Engineer: The target is antibiotic biosynthesis monooxygenase: MIARMWRGPVRKAQKQAYIEYLKETGLSDYAHTSGNRGVWLLCQDKGAEVEFTTLTLWDSIESIKAFAGEDYERARYYPRDREFLTRFDPKVEHFEVVEVAPR

The starting binder is a nanobody, with both chains numbered sequentially: DVQLVESGGGLVQPGGSLRLSCAASGFTFSRTDMGWFRQAPGKEREFIGAIFAPSGHTYYEVSEKGRFTISRDNSKNTLYLQMNSLRPEDTAVYYCAAPDEDRGDGLFVYWGQGTLVTVSS

A model of the two together, with the target as the first chain:
Amino acid sequence: MIARMWRGPVRKAQKQAYIEYLKETGLSDYAHTSGNRGVWLLCQDKGAEVEFTTLTLWDSIESIKAFAGEDYERARYYPRDREFLTRFDPKVEHFEVVEVAPR
Amino acid sequence: DVQLVESGGGLVQPGGSLRLSCAASGFTFSRTDMGWFRQAPGKEREFIGAIFAPSGHTYYEVSEKGRFTISRDNSKNTLYLQMNSLRPEDTAVYYCAAPDEDRGDGLFVYWGQGTLVTVSS
């Protein structure tokens, strides 16, 4: 299982509007993509900005390639992202999930 | 060479329906997000919505009360816009659009020539 982590900052005043936008775009797109196992949407107050993180879980690198293309490390952006995001990282990080410790 | 060709526009009465088509070529259609836009005379181009690939999930910005529906047929490389309960203010040139697959920035850069929809008695 592979974790894919994306980060993107928005202006603080747009925090709630961006959350609602993500629910209709990225979060829903992930949920309807075969091989996706879930997503955590996280945010951190950075003063003038709020930095969002999507931590998505996938069955395999091949599942991620189906979502993001052969160059799967490339970040994937949605139509109105330029109205919100103040930075566009070209690539995202991937992690092998070695252990999930149950409670 | 990316090509997008819209069709299905025409004159329709208020309350009527139209289905627009967008024939796509020059890229892997089934893996590419697609969008619909419109431009009324004297106004800026307006984003209507998008359909994401491969999930098929749709996002709408200007669809009032669910009047417009975006769909695609990957076997025909064709994008559709179903418009119902049409109003005179829907009169516009309608465009389909695609992003550049190689840039990955979500920006629509390829456009069709447009198809005119006129809603009038």

Analyst: All structures and binding outcomes here are computational estimates, and none has been measured.

Engineer: Would R31K+F52W+R103K make the binder better?

Analyst: Probably not; it looks far worse, with no reliable binding pose predicted. Originally, F52 in the binder's CDR2 loop rests against target T25, D29, Y78 and P79, and tryptophan may be too bulky there. R31 in CDR1 hydrogen-bonds to target K65's backbone and R103 in CDR3 grazes target R74, so the lysines could share the blame.

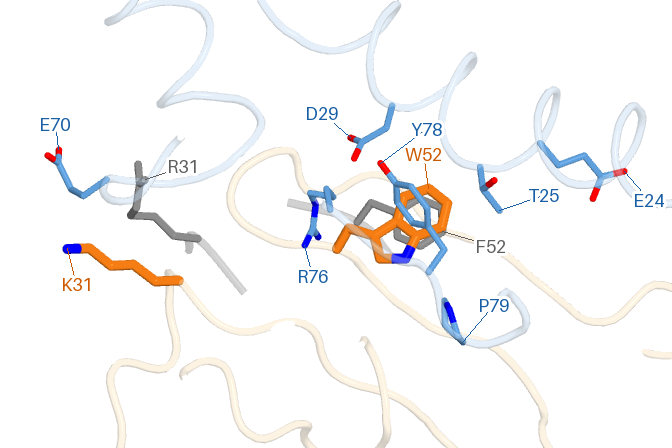
F52W and R31K are shown with old side chains gray, new ones orange, and target residues including T25, D29, Y78 and P79 blue. Only one of the repeated predictions is pictured each time, with dashes for its possible hydrogen bonds; the discussion ignores those that don't recur across predictions.

Engineer: Can you tell me whether F52Y+R103Q improves or worsens binding to the target?

Analyst: It is predicted to worsen it greatly, and the complex becomes uncertain. Tyrosine adds only a hydroxyl to binder F52, but that group needs room and a hydrogen-bond partner. Since binder R103 hardly touches the target, the hydroxyl is the likelier cause.

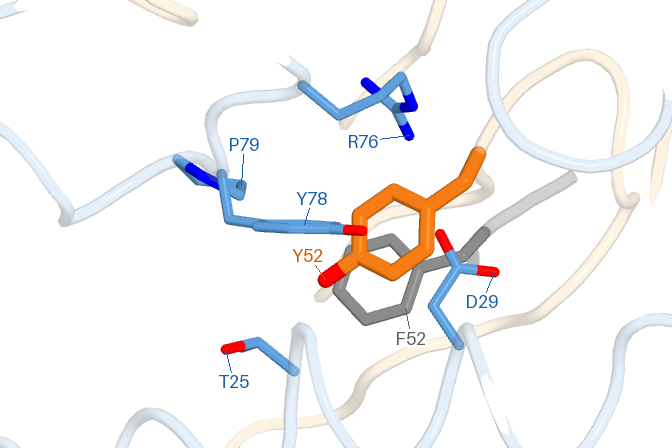
F52Y is shown with target T25, D29, Y78 and P79.

Engineer: How does A53F+T58N+R103S look for binding?

Analyst: Poor; predicted binding deteriorates sharply, with no dependable pose. The backbone of binder A53 hydrogen-bonds to target R76, and a phenyl ring may obstruct that close approach. Binder T58 and R103 only brush target E24 and R74, though their swaps could also matter.

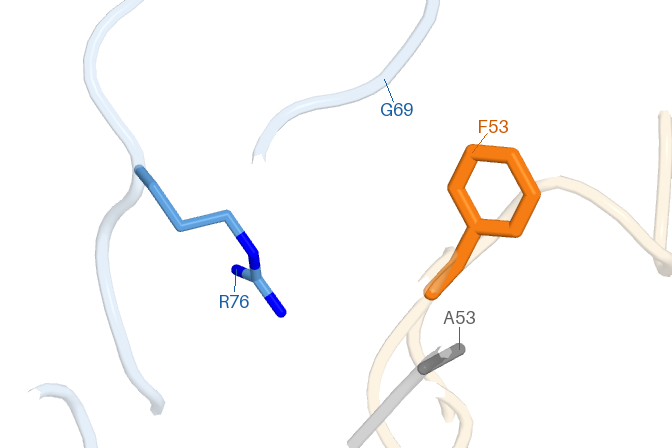
A53F is shown with target G69 and R76.

Engineer: Would P54F+Y59S make the binder better?

Analyst: Probably not; it looks much worse, and its modelled placement is unreliable. In CDR2, P54 sits against target A66, while Y59 lies across target Y21, E24, T25 and R80 and hydrogen-bonds to R80. Serine cannot span that surface, and losing proline may loosen the loop.

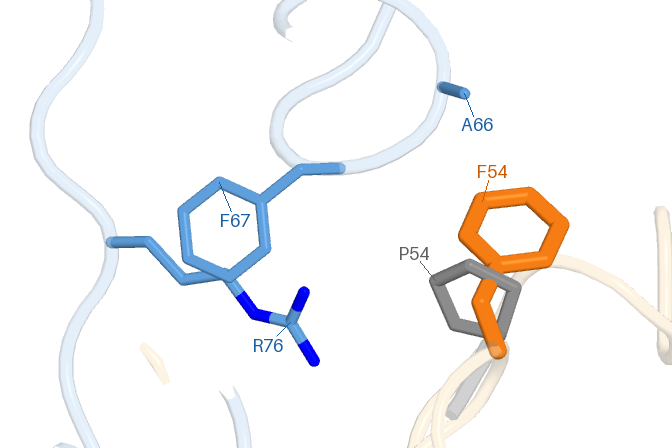
P54F is overlaid on the earlier pose beside target A66, F67 and R76.

Engineer: Can you tell me whether R103D+G104N improves or worsens binding?

Analyst: It improves predicted binding, so this becomes the working design. Binder G104 only skims target R74 through Y77, whereas N104 packs against target R76, hydrogen-bonds to A68's backbone and pairs backbone to backbone with Y77. Binder D103 grazes target R74 just as arginine does, and binder D105 loses its salt bridge to target R82. Asparagine's compact polar side chain plausibly drives the gain, but the swaps come together.

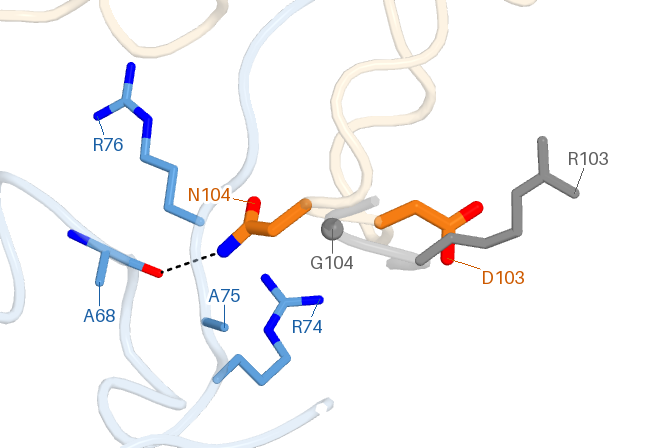
G104N and R103D are shown with target A68, R74, A75 and R76.

Engineer: How does adding R31N+F52I look for binding?

Analyst: Poor; modelled binding falls steeply. Binder R31 now only brushes target K65 and G69, and N31 makes no stable contact. I52 touches target R76 and Y78 but gives up T25, D29 and P79. CDR2 seems to shift around the branched side chain: P54 gains target G69 and H57 gains a hydrogen bond to target S28, but the bonds from A53 to target R76 and from H57 to target E24 disappear.

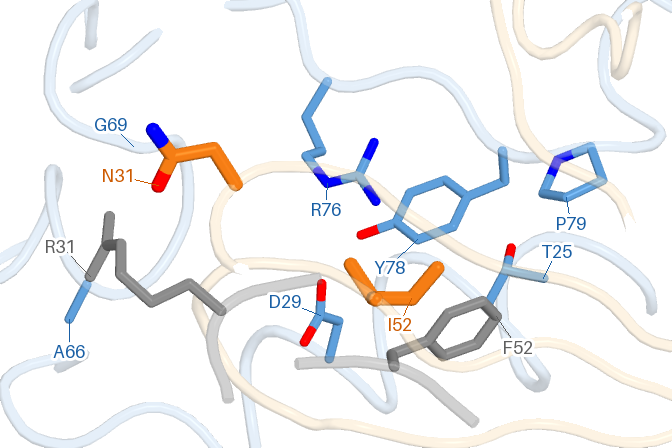
F52I and R31N are shown with target T25, D29, G69, R76 and Y78.

Engineer: Would H57A+Y59L make the binder better?

Analyst: Probably not; it looks far worse, with no convincing complex predicted. Binder H57 hydrogen-bonds to target E24's backbone and leans on S28 and H32. Alanine lacks that reach, and leucine lacks the ring and hydroxyl of binder Y59, so both may weaken the hold on this helical surface.

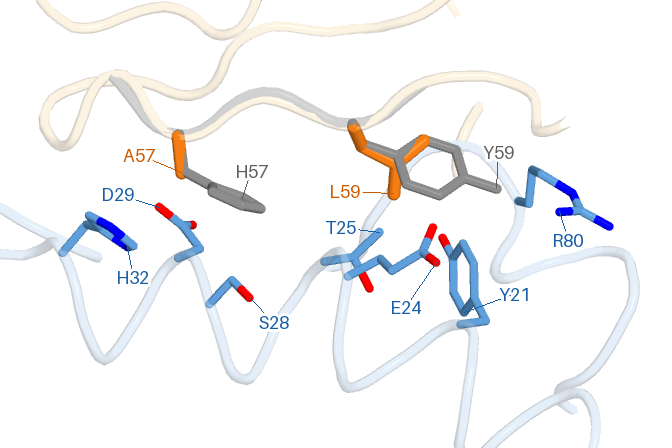
Y59L and H57A are overlaid on the earlier pose beside target E24, S28, H32 and R80.

Engineer: Can you tell me whether F52N+N104Q improves or worsens binding?

Analyst: It is expected to worsen it severely, and the new contacts are uncertain. At binder position 52, a small amide replaces the ring lying against target Y78 and P79. At 104, glutamine keeps the amide but may carry it too far to bond with target A68.

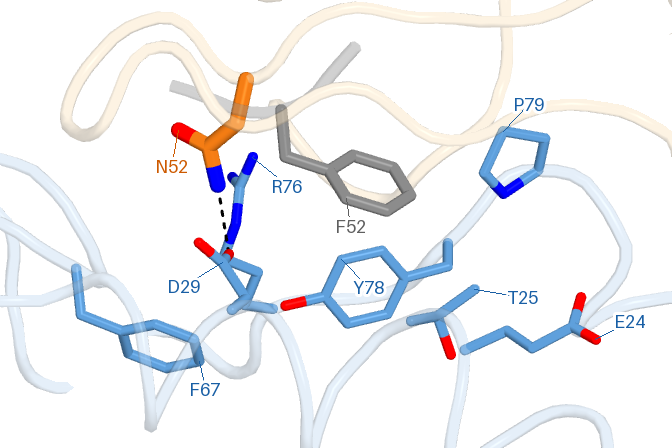
F52N is shown with target T25, D29, Y78 and P79.

Engineer: How does Y59L+G106M look for binding?

Analyst: Poor; the prediction is far worse and gives no trustworthy pose. Leucine cannot reproduce binder Y59's hydrogen bond to target R80. Binder G106 lightly touches target Y77, Y78 and P79, where methionine might crowd the loop.

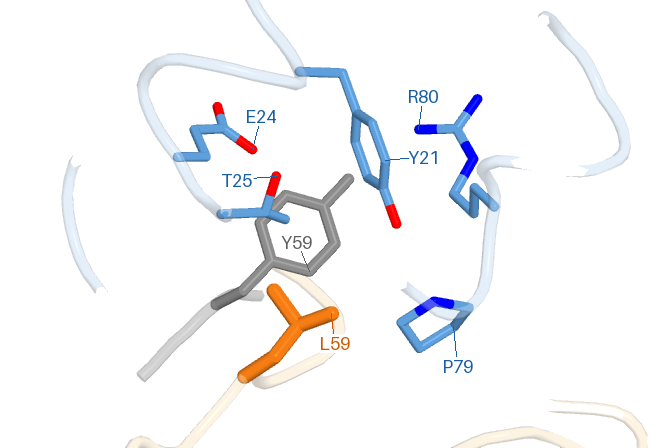
Y59L is shown with target Y21, E24, T25 and R80.

Engineer: Would Y59K+D103Y+N104F make the binder better?

Analyst: Probably not; it looks much worse, without a credible modelled complex. Lysine replaces binder Y59's ring with a positive charge near target R80, which may repel it. Phenylalanine removes the amide through which binder N104 bonds to target A68. Binder D103 has only a glancing contact with target R74 to lose.

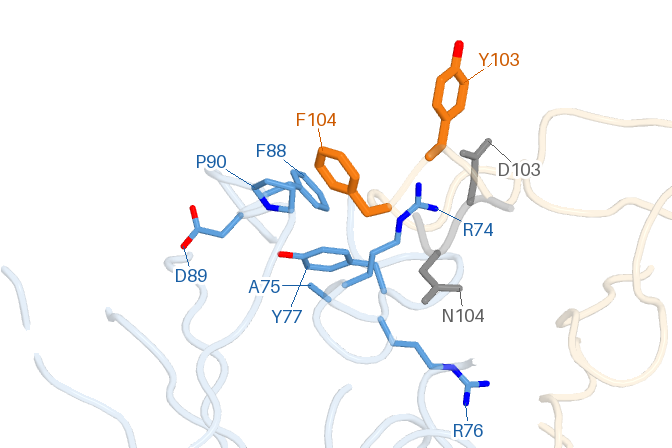
N104F and D103Y are shown with target R74, A75, R76 and Y77.

Engineer: Can you tell me whether F52G+D103Y+L107Y improves or worsens binding?

Analyst: It worsens predicted binding greatly, leaving the pose in doubt. Glycine removes the binder ring that links target T25 and D29 with Y78 and P79, probably leaving a gap. The tyrosines add bulk where binder D103 skims target R74 and binder L107 rests on target R82, with unclear effect.

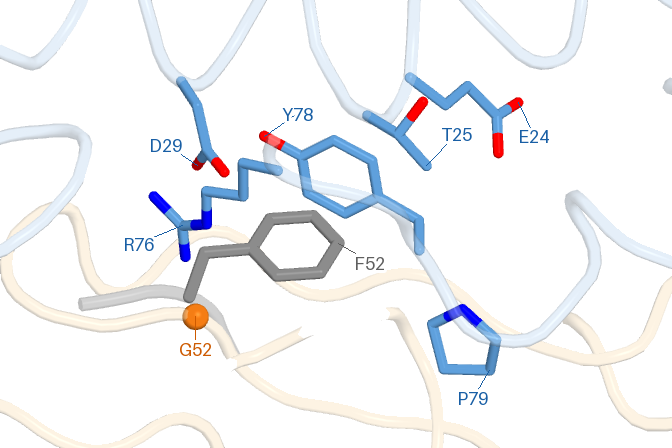
F52G is shown with target T25, D29, Y78 and P79.

Engineer: How does H57N+Y59L look for binding?

Analyst: Poor; computed binding drops sharply, with no reliable placement. Asparagine can hydrogen-bond, but offers less surface than binder H57 to target S28 and H32. Leucine again removes the hydroxyl beside target R80. Every design containing Y59L fares badly, which implicates it without isolating it.

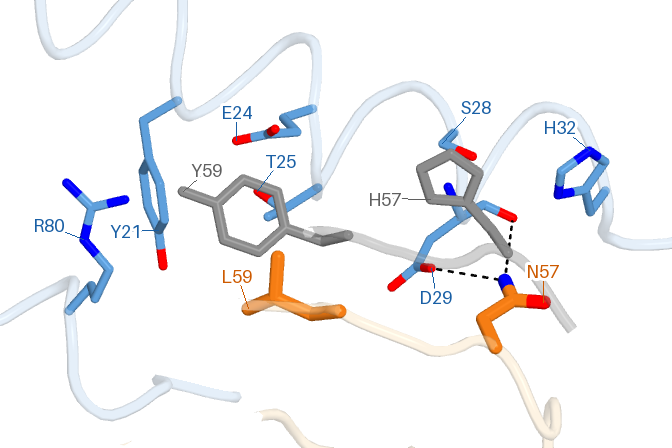
Y59L and H57N are shown with target E24, S28, H32 and R80.

Engineer: Would A53W+Y59N+D105F make the binder better?

Analyst: Probably not; it looks far worse, and the predicted arrangement is uncertain. Tryptophan may disrupt binder A53's backbone bond to target R76, while asparagine is probably too short to bridge target Y21 and R80 as tyrosine does. Binder D105 only brushes target Y77 and R82, but phenylalanine removes a complementary charge near that arginine.

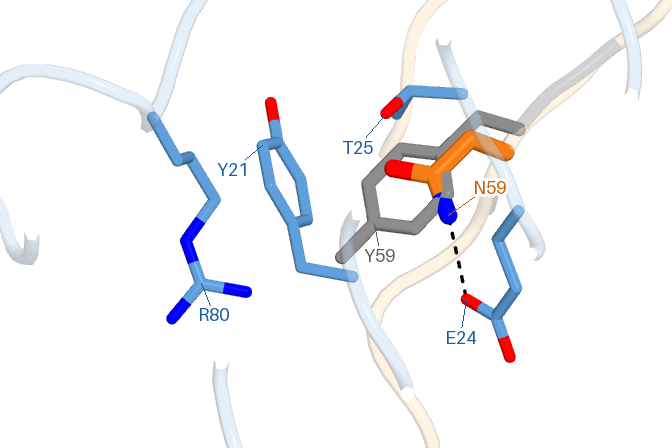
Y59N is shown with target Y21, E24, T25 and R80.

Engineer: Can you tell me whether G106A+L107I+F108S improves or worsens binding?

Analyst: It is predicted to worsen it heavily, with no dependable pose. In CDR3, F108 covers target P79 and L107 lies along target R82. Serine gives up that nonpolar cover, isoleucine branches closer to the backbone, and alanine restricts the loop near target Y77. Any of these could spoil the fit.

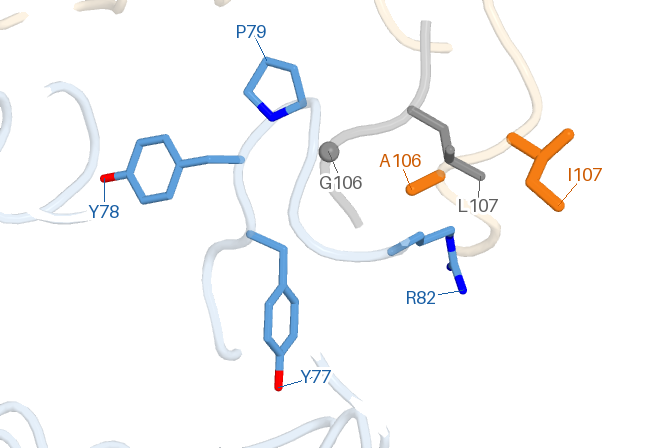
L107I and G106A are overlaid on the earlier pose beside target Y77, Y78, P79 and R82.

Engineer: How does F52L+L107Y look for binding?

Analyst: Poor; predicted binding is far weaker. Yet binder L52 keeps target T25, D29, Y78 and P79, and binder Y107 keeps target R82. Binder F47 and A50 even gain packing against target R80 and P79, respectively. Binder N104 does lose its hold on target A68 and R76, but the contacts only partly explain so large a drop.

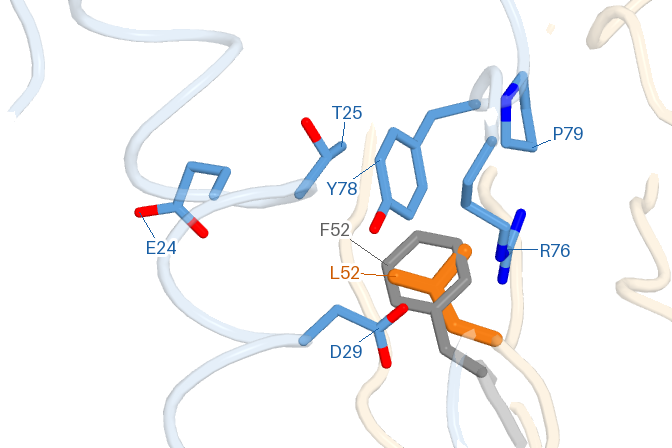
F52L is shown with target T25, D29, Y78 and P79.

Engineer: Would P99M+E101P+D103K make the binder better?

Analyst: Probably, yes; it is predicted to be far better and becomes the working design. Binder P99 has no lasting contact, whereas M99 reaches target P79 with a flexible nonpolar side chain. Binder K103 packs against target R74, which aspartate only grazes, presumably using its hydrocarbon stem since both are positive. Neither E101 nor P101 steadily touches the target, though proline may stiffen CDR3. Binder N104 loses its bond to target A68, and no single swap can take the credit for the gain.

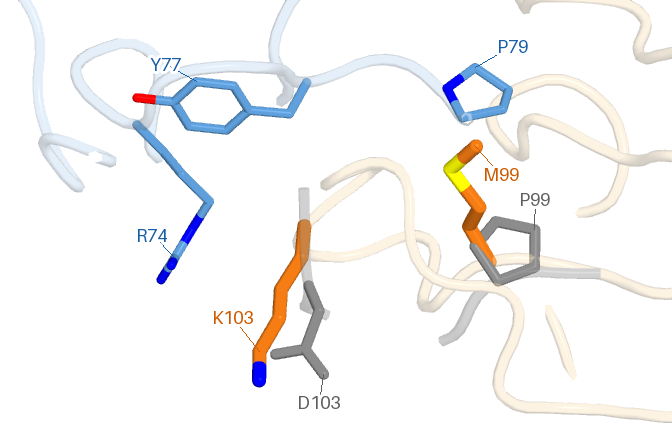
D103K and P99M are shown with target R74, Y77 and P79.

Engineer: Which design is best overall?

Analyst: The one carrying P99M+E101P+R103K+G104N relative to the start, with far better predicted binding: DVQLVESGGGLVQPGGSLRLSCAASGFTFSRTDMGWFRQAPGKEREFIGAIFAPSGHTYYEVSEKGRFTISRDNSKNTLYLQMNSLRPEDTAVYYCAAMDPDKNDGLFVYWGQGTLVTVSS

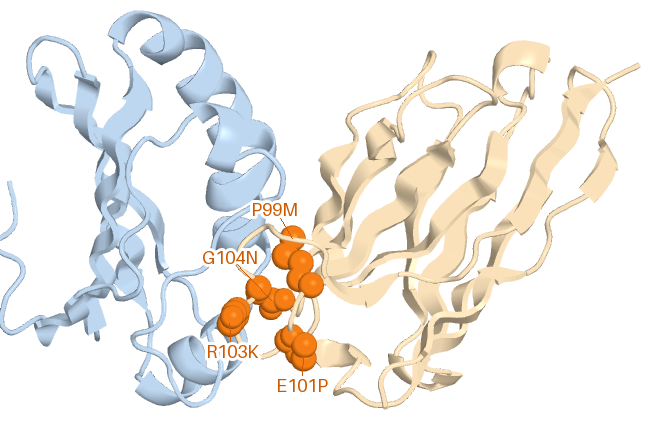
The whole complex shows the target in pale blue and the binder in pale orange, with side chains that differ from the start as orange spheres.

Engineer: What does this target want from a binder?

Analyst: The predictions favor CDR2 rings against the target's helical surface and neighboring loop: phenylalanine at 52, histidine at 57 and tyrosine at 59, alongside small A53 and rigid P54. They favor nonpolar binder F47, M99 and F108 around target P79. Acidic binder D33 and E61 pair with target R76 and R80, and binder S55 hydrogen-bonds to target D29, although no swap tests those three.

In CDR3, they favor K103, N104 and L107 packing against target R74, R76 and R82, respectively. The binder backbone contributes too, bonding from D102 to target R74, from N104 and G106 to target Y77, and from D105 to target R82.

Because the swaps come in groups, individual preferences remain inferences. Still, the predictions argue against replacing binder F52 or Y59 even with similar residues, adding bulk at 53 or 106, enlarging N104, or stripping the ring from F108.